Engineer: The target is the bacterial molybdopterin synthase sulfur carrier subunit: MGIKVLLFAGLRDAAGGDSIELQTAVATVAELRTALRVEFPELATQVFKVAVDHCYAADGQALATGCEIALIPPVSGG

The starting antibody Fv, numbered sequentially along its heavy (H:) and light (L:) chains, is: VH: EVQLVESGGGLVQPGGSLRLSCAASGFTLSDYRMHWVRQSPGKGLEWVARIFARAGSTRYADSVKGRFTISADTSKNTAYLQMNSLRAEDTAIYYCSRTNRSVPQVMAYWGQGTLVTVSS VL: DIQMTQSPILLSASVGDRVTITCRASQDILSFLAWYQQRTNGSPRLLIYSASNLQSGVPSRFSGSRSGTDFTLTISSLQPEDIADYYCQQYRDGDWTFGAGTKVEIK

Analyst: All structures and binding effects here are computed, not measured.

Engineer: The first design changes L:Phe32 to Leu and L:Tyr49 to Met. The phenylalanine, in CDR-L1, rests against the target's Thr24, Ala35, Val38 and Glu39, and the framework tyrosine against its Gln23. What happens?

Analyst: Computed binding goes down, so the starting design remains the incumbent. No reliable placement on the target emerges. Flat aromatic rings may cover this surface better than flexible aliphatic chains, though either change could be responsible.

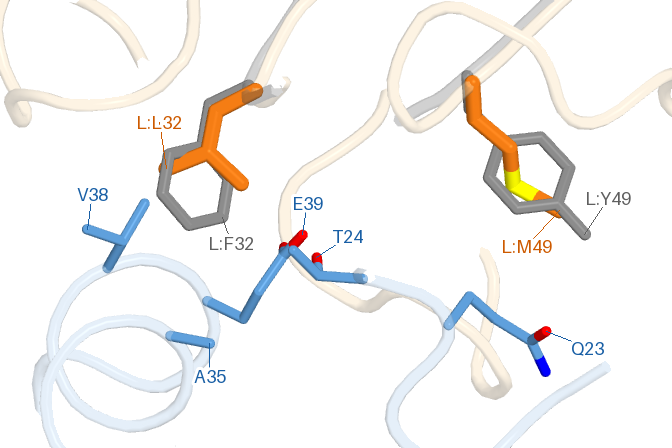
L:Phe32 to Leu and L:Tyr49 to Met near Gln23, Thr24, Val38 and Glu39, with old side chains gray, new ones orange and target residues blue. In every panel, a dashed line is a polar contact in that particular model; the text follows the consensus of the predictions, so the two can differ.

Engineer: What about H:Ala55 to Gly with H:Ser57 to Asn? In CDR-H2, the alanine touches target Ala14 and the serine hydrogen-bonds to Glu42.

Analyst: The pair is predicted to weaken binding and is dropped. The binding geometry is uncertain, but glycine removes a packing methyl and may loosen the loop, while asparagine may suit Glu42 less well than a short hydroxyl.

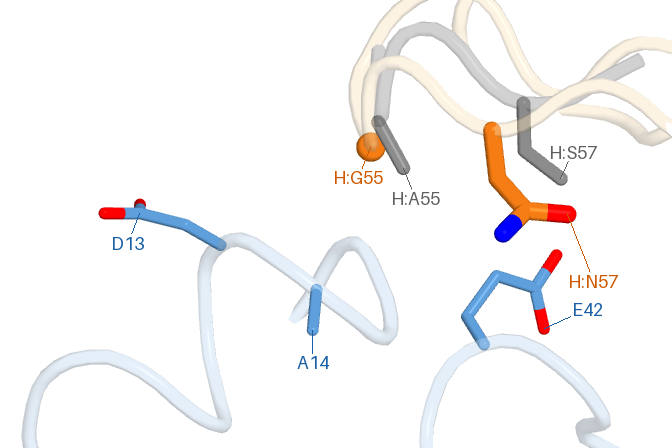
H:Ala55 to Gly and H:Ser57 to Asn, with target Asp13, Ala14 and Glu42.

Engineer: Take H:Ala53 to Pro in CDR-H2 and L:Gly94 to Gln in CDR-L3. Neither original residue keeps a steady contact with the target.

Analyst: This design comes out ahead in the prediction and becomes the incumbent. L:Gln94 reaches target Pro41, offering a side chain where glycine has none. H:Pro53 makes no lasting contact but may stiffen its loop. Their contributions can't be separated.

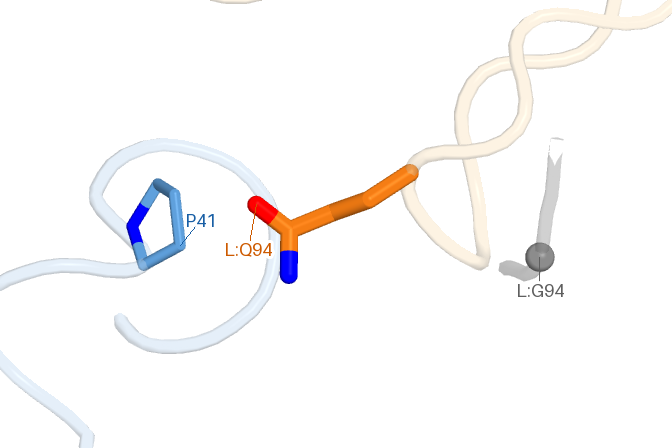
L:Gly94 to Gln beside target Pro41.

Engineer: Now try H:Gln105 to Pro, L:Phe32 to Trp and L:Trp96 to Thr. The CDR-H3 glutamine lies against Glu39 and Pro41, the phenylalanine covers the patch around Val38, and the CDR-L3 tryptophan has no regular target partner.

Analyst: Computed binding falls sharply, and the incumbent stays. There is no trustworthy pose to read. The design alters a loop's backbone freedom and the size of two side chains at once, so the cause is open.

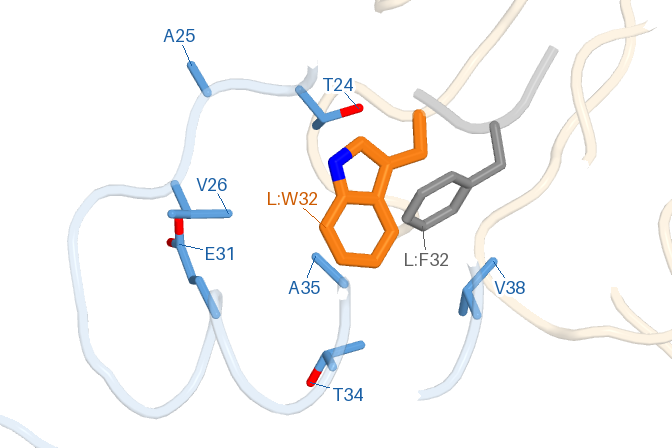
L:Phe32 to Trp, with target Thr24, Thr34, Ala35 and Val38.

Engineer: Suppose H:Gln105 to Pro and L:Phe32 to Trp come with H:Ser102 to Ala instead. That CDR-H3 serine touches target Gln23.

Analyst: The design lands far behind in the prediction, again without a settled pose. L:Trp96 is intact here, so its replacement can't be the common cause of these two losses.

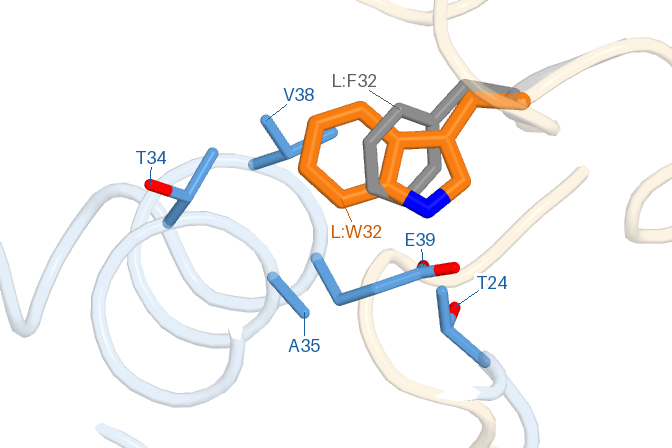
L:Phe32 to Trp amid target Thr24, Ala35, Val38 and Glu39.

Engineer: And L:Phe32 to Trp alone, on that same patch?

Analyst: It is predicted to destabilize the complex severely and isn't kept. No dependable arrangement appears. This change is thus enough to cause a large loss in this incumbent, perhaps because the bigger indole ring can't be accommodated with the surrounding loops as they are.

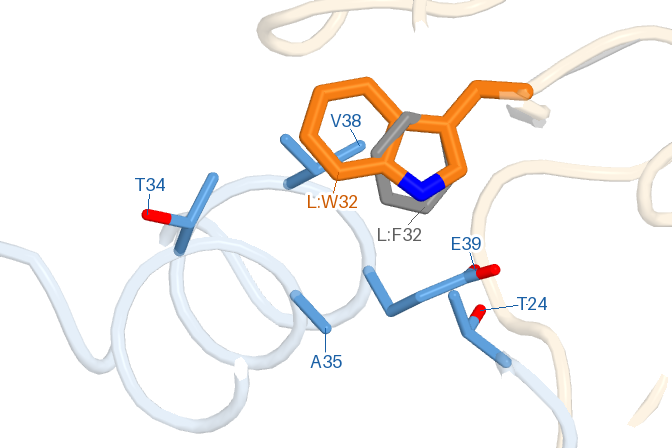
L:Phe32 to Trp facing target Thr34, Ala35, Val38 and Glu39.

Engineer: How does L:Phe32 to Trp fare with just H:Gln105 to Pro? Both original residues touch Glu39.

Analyst: Far behind the incumbent in the prediction, with its placement unresolved. Since the tryptophan alone already costs so much, this says little about the proline beyond its not compensating.

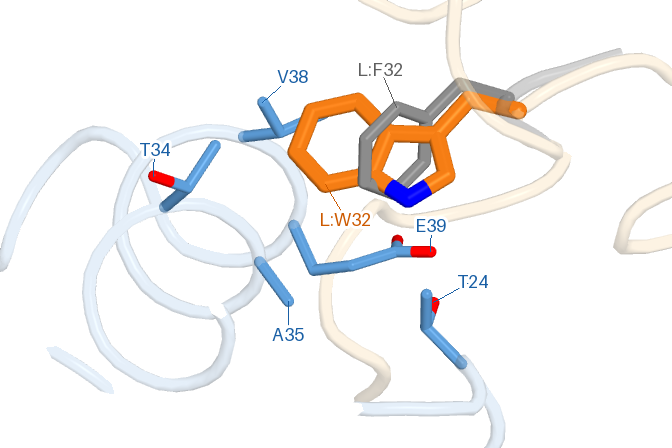
L:Phe32 to Trp near target Thr24, Val38 and Glu39.

Engineer: Then pair L:Phe32 to Trp with only H:Ser102 to Ala, at the Gln23 contact.

Analyst: Computed binding again drops steeply, and no clear pose forms. Removing the serine's hydroxyl apparently isn't enough to accommodate the larger ring.

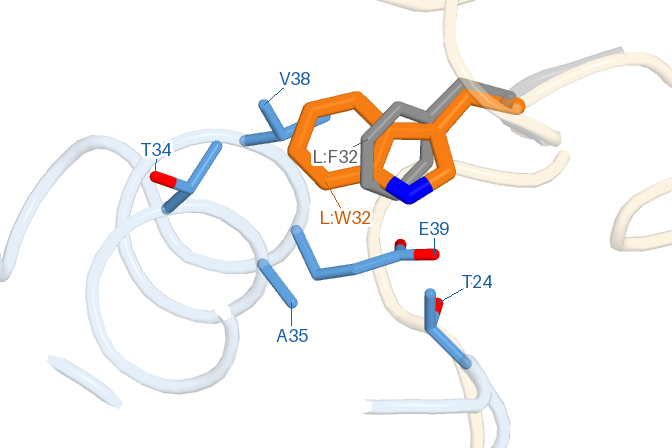
L:Phe32 to Trp alongside target Thr24, Thr34 and Val38.

Engineer: Consider H:Gln105 to Pro and L:Phe32 to Trp with L:Ser52 to Thr. This CDR-L2 serine has no consistent target contact.

Analyst: That is predicted to weaken binding greatly, leaving the incumbent in place. The docking remains uncertain, and an extra methyl outside the contact surface seems to offer no remedy.

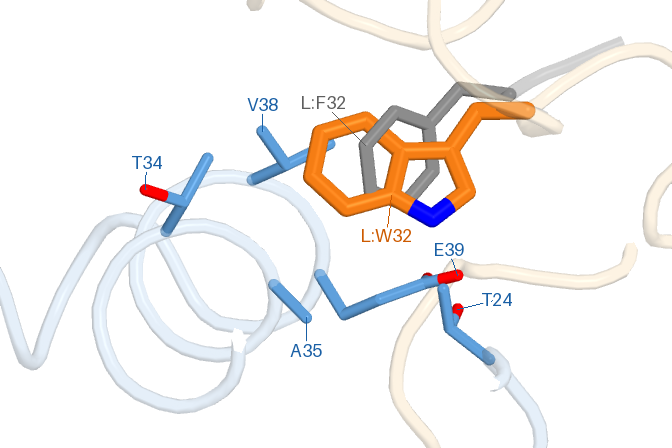
L:Phe32 to Trp, shown with target Ala35, Val38 and Glu39.

Engineer: What about H:Ser102 to Ala, L:Phe32 to Trp and L:Trp96 to Thr? That combines the Gln23 contact, the Val38 patch and a position without a steady partner.

Analyst: Computed binding goes up, and all three enter the incumbent. L:Trp32 retains the phenylalanine's packing and adds hydrogen bonds to Thr24 and Glu39. H:Ala102 only grazes Glu21, Gln23 and Phe40, and L:Thr96 has no stable contact. Elsewhere, H:Arg50 gains packing against Pro41, H:Arg54 against Asp13 and H:Ala55 against Ala14.

The same design without L:Thr96 falls far behind in the prediction, so that change matters here. A smaller residue may let the loops settle around the new ring. Yet L:Thr96 and L:Trp32 also fare badly with H:Pro105 and the original H:Ser102, so the benefit appears to depend on the combination.

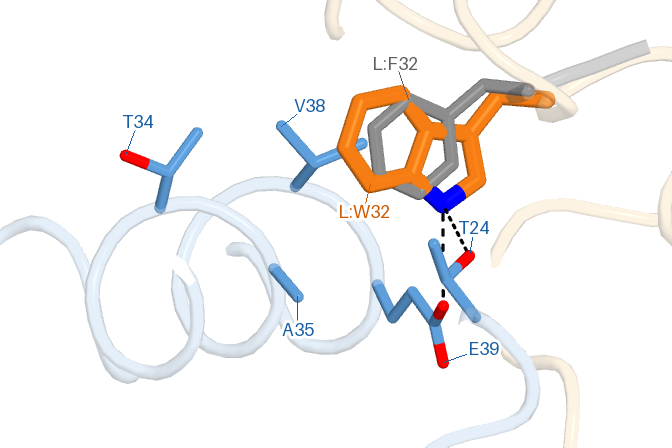
L:Phe32 to Trp among target Thr24, Thr34, Ala35, Val38 and Glu39.

Engineer: From there, change L:Gln94 to Phe. The glutamine sits against Pro41.

Analyst: The complex is predicted to be strongly destabilized, so glutamine stays. Aromatic rings often stack well on proline, but no credible pose results here. This spot may need a slimmer, more flexible side chain.

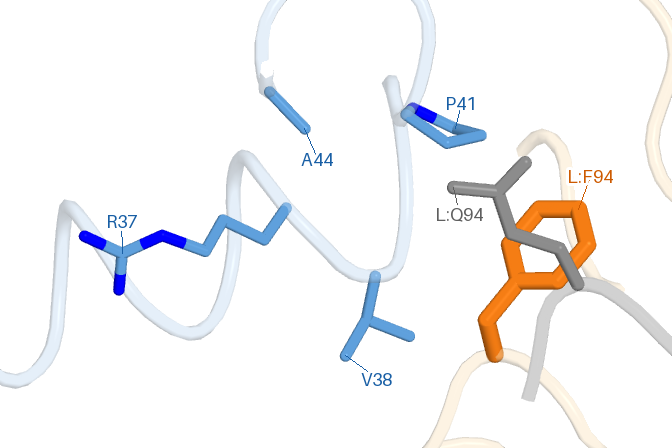
L:Gln94 to Phe, with target Arg37, Val38, Pro41 and Ala44.

Engineer: Try H:Arg50 to His, H:Ser57 to Pro and L:Gln94 to Glu. The CDR-H2 arginine and the glutamine both touch Pro41, and the serine hydrogen-bonds to Glu42.

Analyst: It comes out far behind in the prediction and is discarded. With no firm pose, I can only infer that losing a positive charge and adding a negative one suits the acidic region around Glu39 and Glu42 poorly. Proline also removes the serine's hydroxyl.

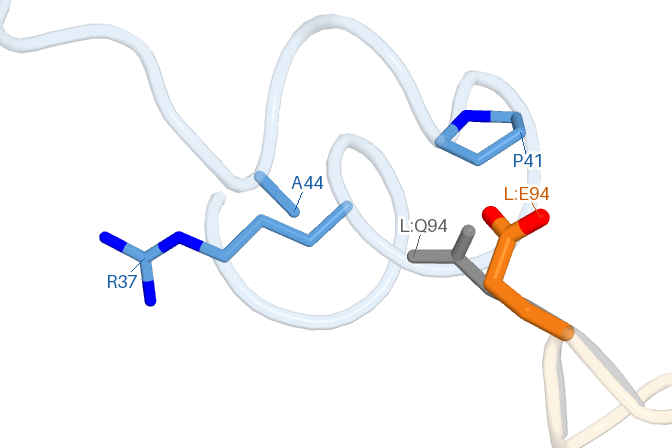
L:Gln94 to Glu near target Arg37, Pro41 and Ala44.

Engineer: Next are H:Arg54 to Ser, L:Trp32 to Tyr and L:Asn53 to Asp. The CDR-H2 arginine forms a salt bridge with Asp13 and a hydrogen bond to the Gly16 backbone. The tryptophan bonds to Thr24 and Glu39, and the CDR-L2 asparagine to Gln23.

Analyst: Computed binding goes down a long way, and none is kept. The new contacts can't be established. Serine lacks arginine's charge and reach, tyrosine offers a smaller ring, and aspartate loses a hydrogen-bond donor. Any of these could contribute.

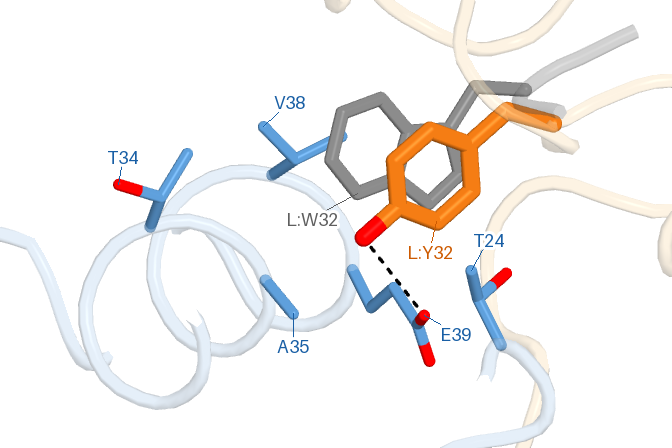
L:Trp32 to Tyr, with target Thr24, Ala35, Val38 and Glu39.

Engineer: How about H:Phe52 to Tyr with H:Pro104 to Thr? The CDR-H2 ring lies over Ala15, Gly16 and Glu42, and the CDR-H3 proline against Glu39 and Phe40.

Analyst: They are predicted to weaken binding, so the incumbent holds. H:Tyr52 keeps the same partners, while H:Thr104 touches Phe40 and hydrogen-bonds to the Glu39 backbone. However, H:Arg54 loses its salt bridge and packing with Asp13, and H:Ala55 loses its contact with Glu42. Those losses may outweigh the new bond, though I can't assign them to either change.

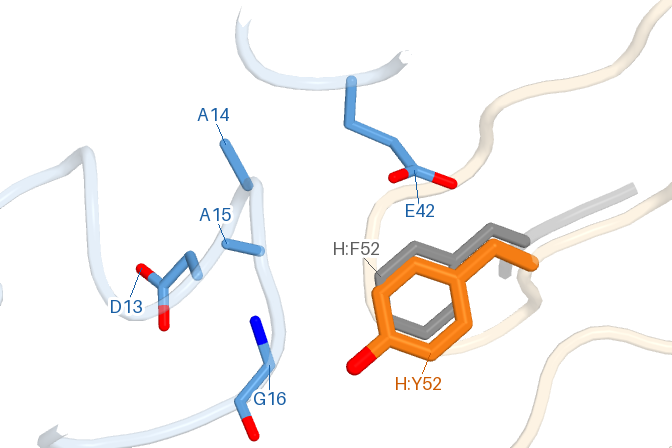
H:Phe52 to Tyr beside target Asp13, Ala15, Gly16 and Glu42.

Engineer: Take H:Arg54 to Glu and L:Tyr49 to Leu. The arginine holds Asp13 and Gly16, while the tyrosine now just brushes Gln23.

Analyst: Computed binding plunges, with no convincing pose, and both are dropped. Glutamate would face Asp13 with a like charge and can't donate to the Gly16 backbone. That is the likelier cause, although the leucine isn't tested separately.

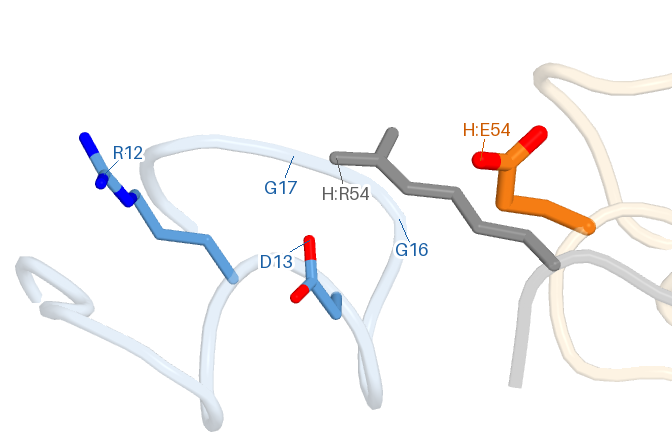
H:Arg54 to Glu near target Arg12, Asp13, Gly16 and Gly17.

Engineer: What does H:Thr99 to Asn do? It sits early in CDR-H3, without a steady target contact.

Analyst: It is predicted to stabilize the complex and joins the incumbent. The contacts don't explain why: the asparagine doesn't engage the target either, and Glu42 loses both its packing with H:Ala55 and its hydrogen bond with H:Ser57. An effect on loop shape is possible.

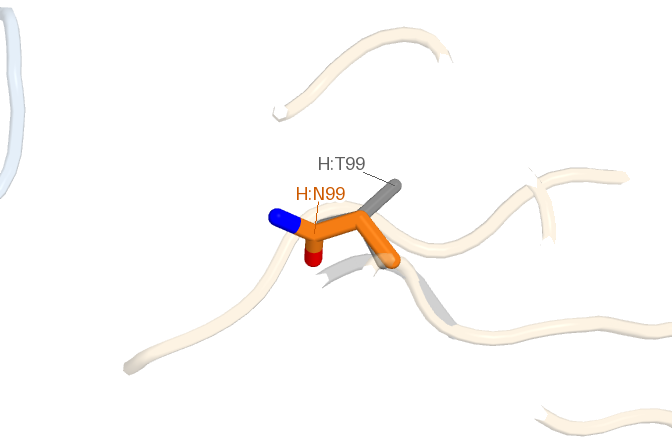
H:Thr99 to Asn, with no target residue close enough to be drawn.

Engineer: Now apply H:Gln105 to Pro with H:Val106 to Thr. In this incumbent the glutamine touches Pro41, and the neighbouring valine has no persistent partner.

Analyst: The pair is predicted to strengthen binding and is kept. H:Pro105 packs against Glu39 as well as Pro41, while H:Thr106 makes no steady contact. H:Ala55 regains Glu42, L:Trp32 extends to Thr34, and L:Tyr49 settles against Gln23. Consecutive prolines may hold CDR-H3 in a fitting shape, but the threonine could share the credit. The earlier losses with H:Pro105 all include L:Trp32 without the H:Ala102 and L:Thr96 pair, so they needn't reflect on the proline.

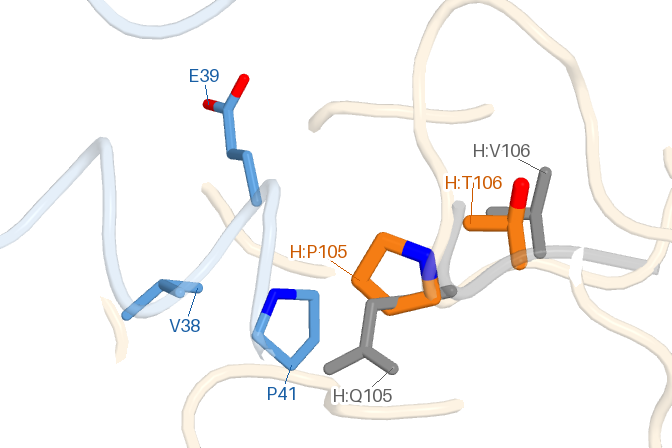
H:Gln105 to Pro and H:Val106 to Thr, with target Val38, Glu39 and Pro41.

Engineer: Which design is best overall?

Analyst: This last one, which comes out far ahead of the start in the prediction and has a confidently modelled interface: VH: EVQLVESGGGLVQPGGSLRLSCAASGFTLSDYRMHWVRQSPGKGLEWVARIFPRAGSTRYADSVKGRFTISADTSKNTAYLQMNSLRAEDTAIYYCSRNNRAVPPTMAYWGQGTLVTVSS VL: DIQMTQSPILLSASVGDRVTITCRASQDILSWLAWYQQRTNGSPRLLIYSASNLQSGVPSRFSGSRSGTDFTLTISSLQPEDIADYYCQQYRDQDTTFGAGTKVEIK

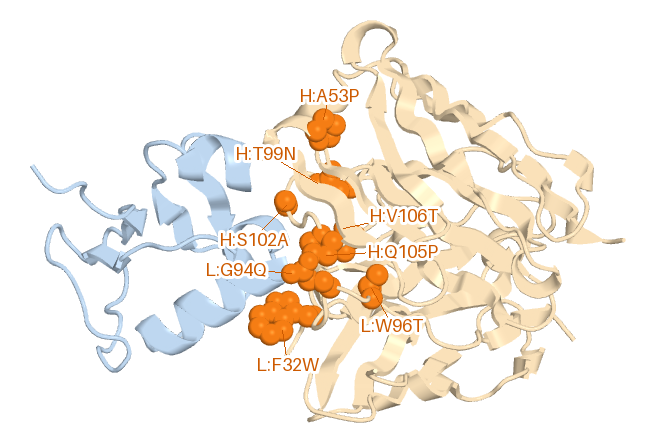
The whole final complex, with the target pale blue, the binder pale orange and side chains that differ from the start as orange spheres.

Engineer: So what does this target want from a binder?

Analyst: The predictions favor positive charge facing its acidic residues: H:Arg54 at Asp13 and H:Arg33 at Glu42, each also hydrogen-bonding to the backbone, at Gly16 and Ala15 respectively. Between them, H:Phe52 supplies a flat ring and H:Ala55 a small packing group.

Around Val38, they favor a broad aromatic able to donate a hydrogen bond, L:Trp32, but only in designs that also have the small H:Ala102 and L:Thr96. The compact H:Pro104 and H:Pro105 cover Glu39 through Pro41, with L:Gln94 and H:Arg50 also against Pro41. H:Ala102, H:Val103 and L:Tyr49 enclose Gln23. Away from the contacts, H:Asn99 is favored too.

They disfavor phenylalanine at L:94 and tryptophan at L:32 without its supporting changes. Less certainly, since those changes come in groups, they argue against adding acidic side chains, removing the CDR-H2 arginines, or trading the aromatic rings at L:32 and L:49 for aliphatic chains.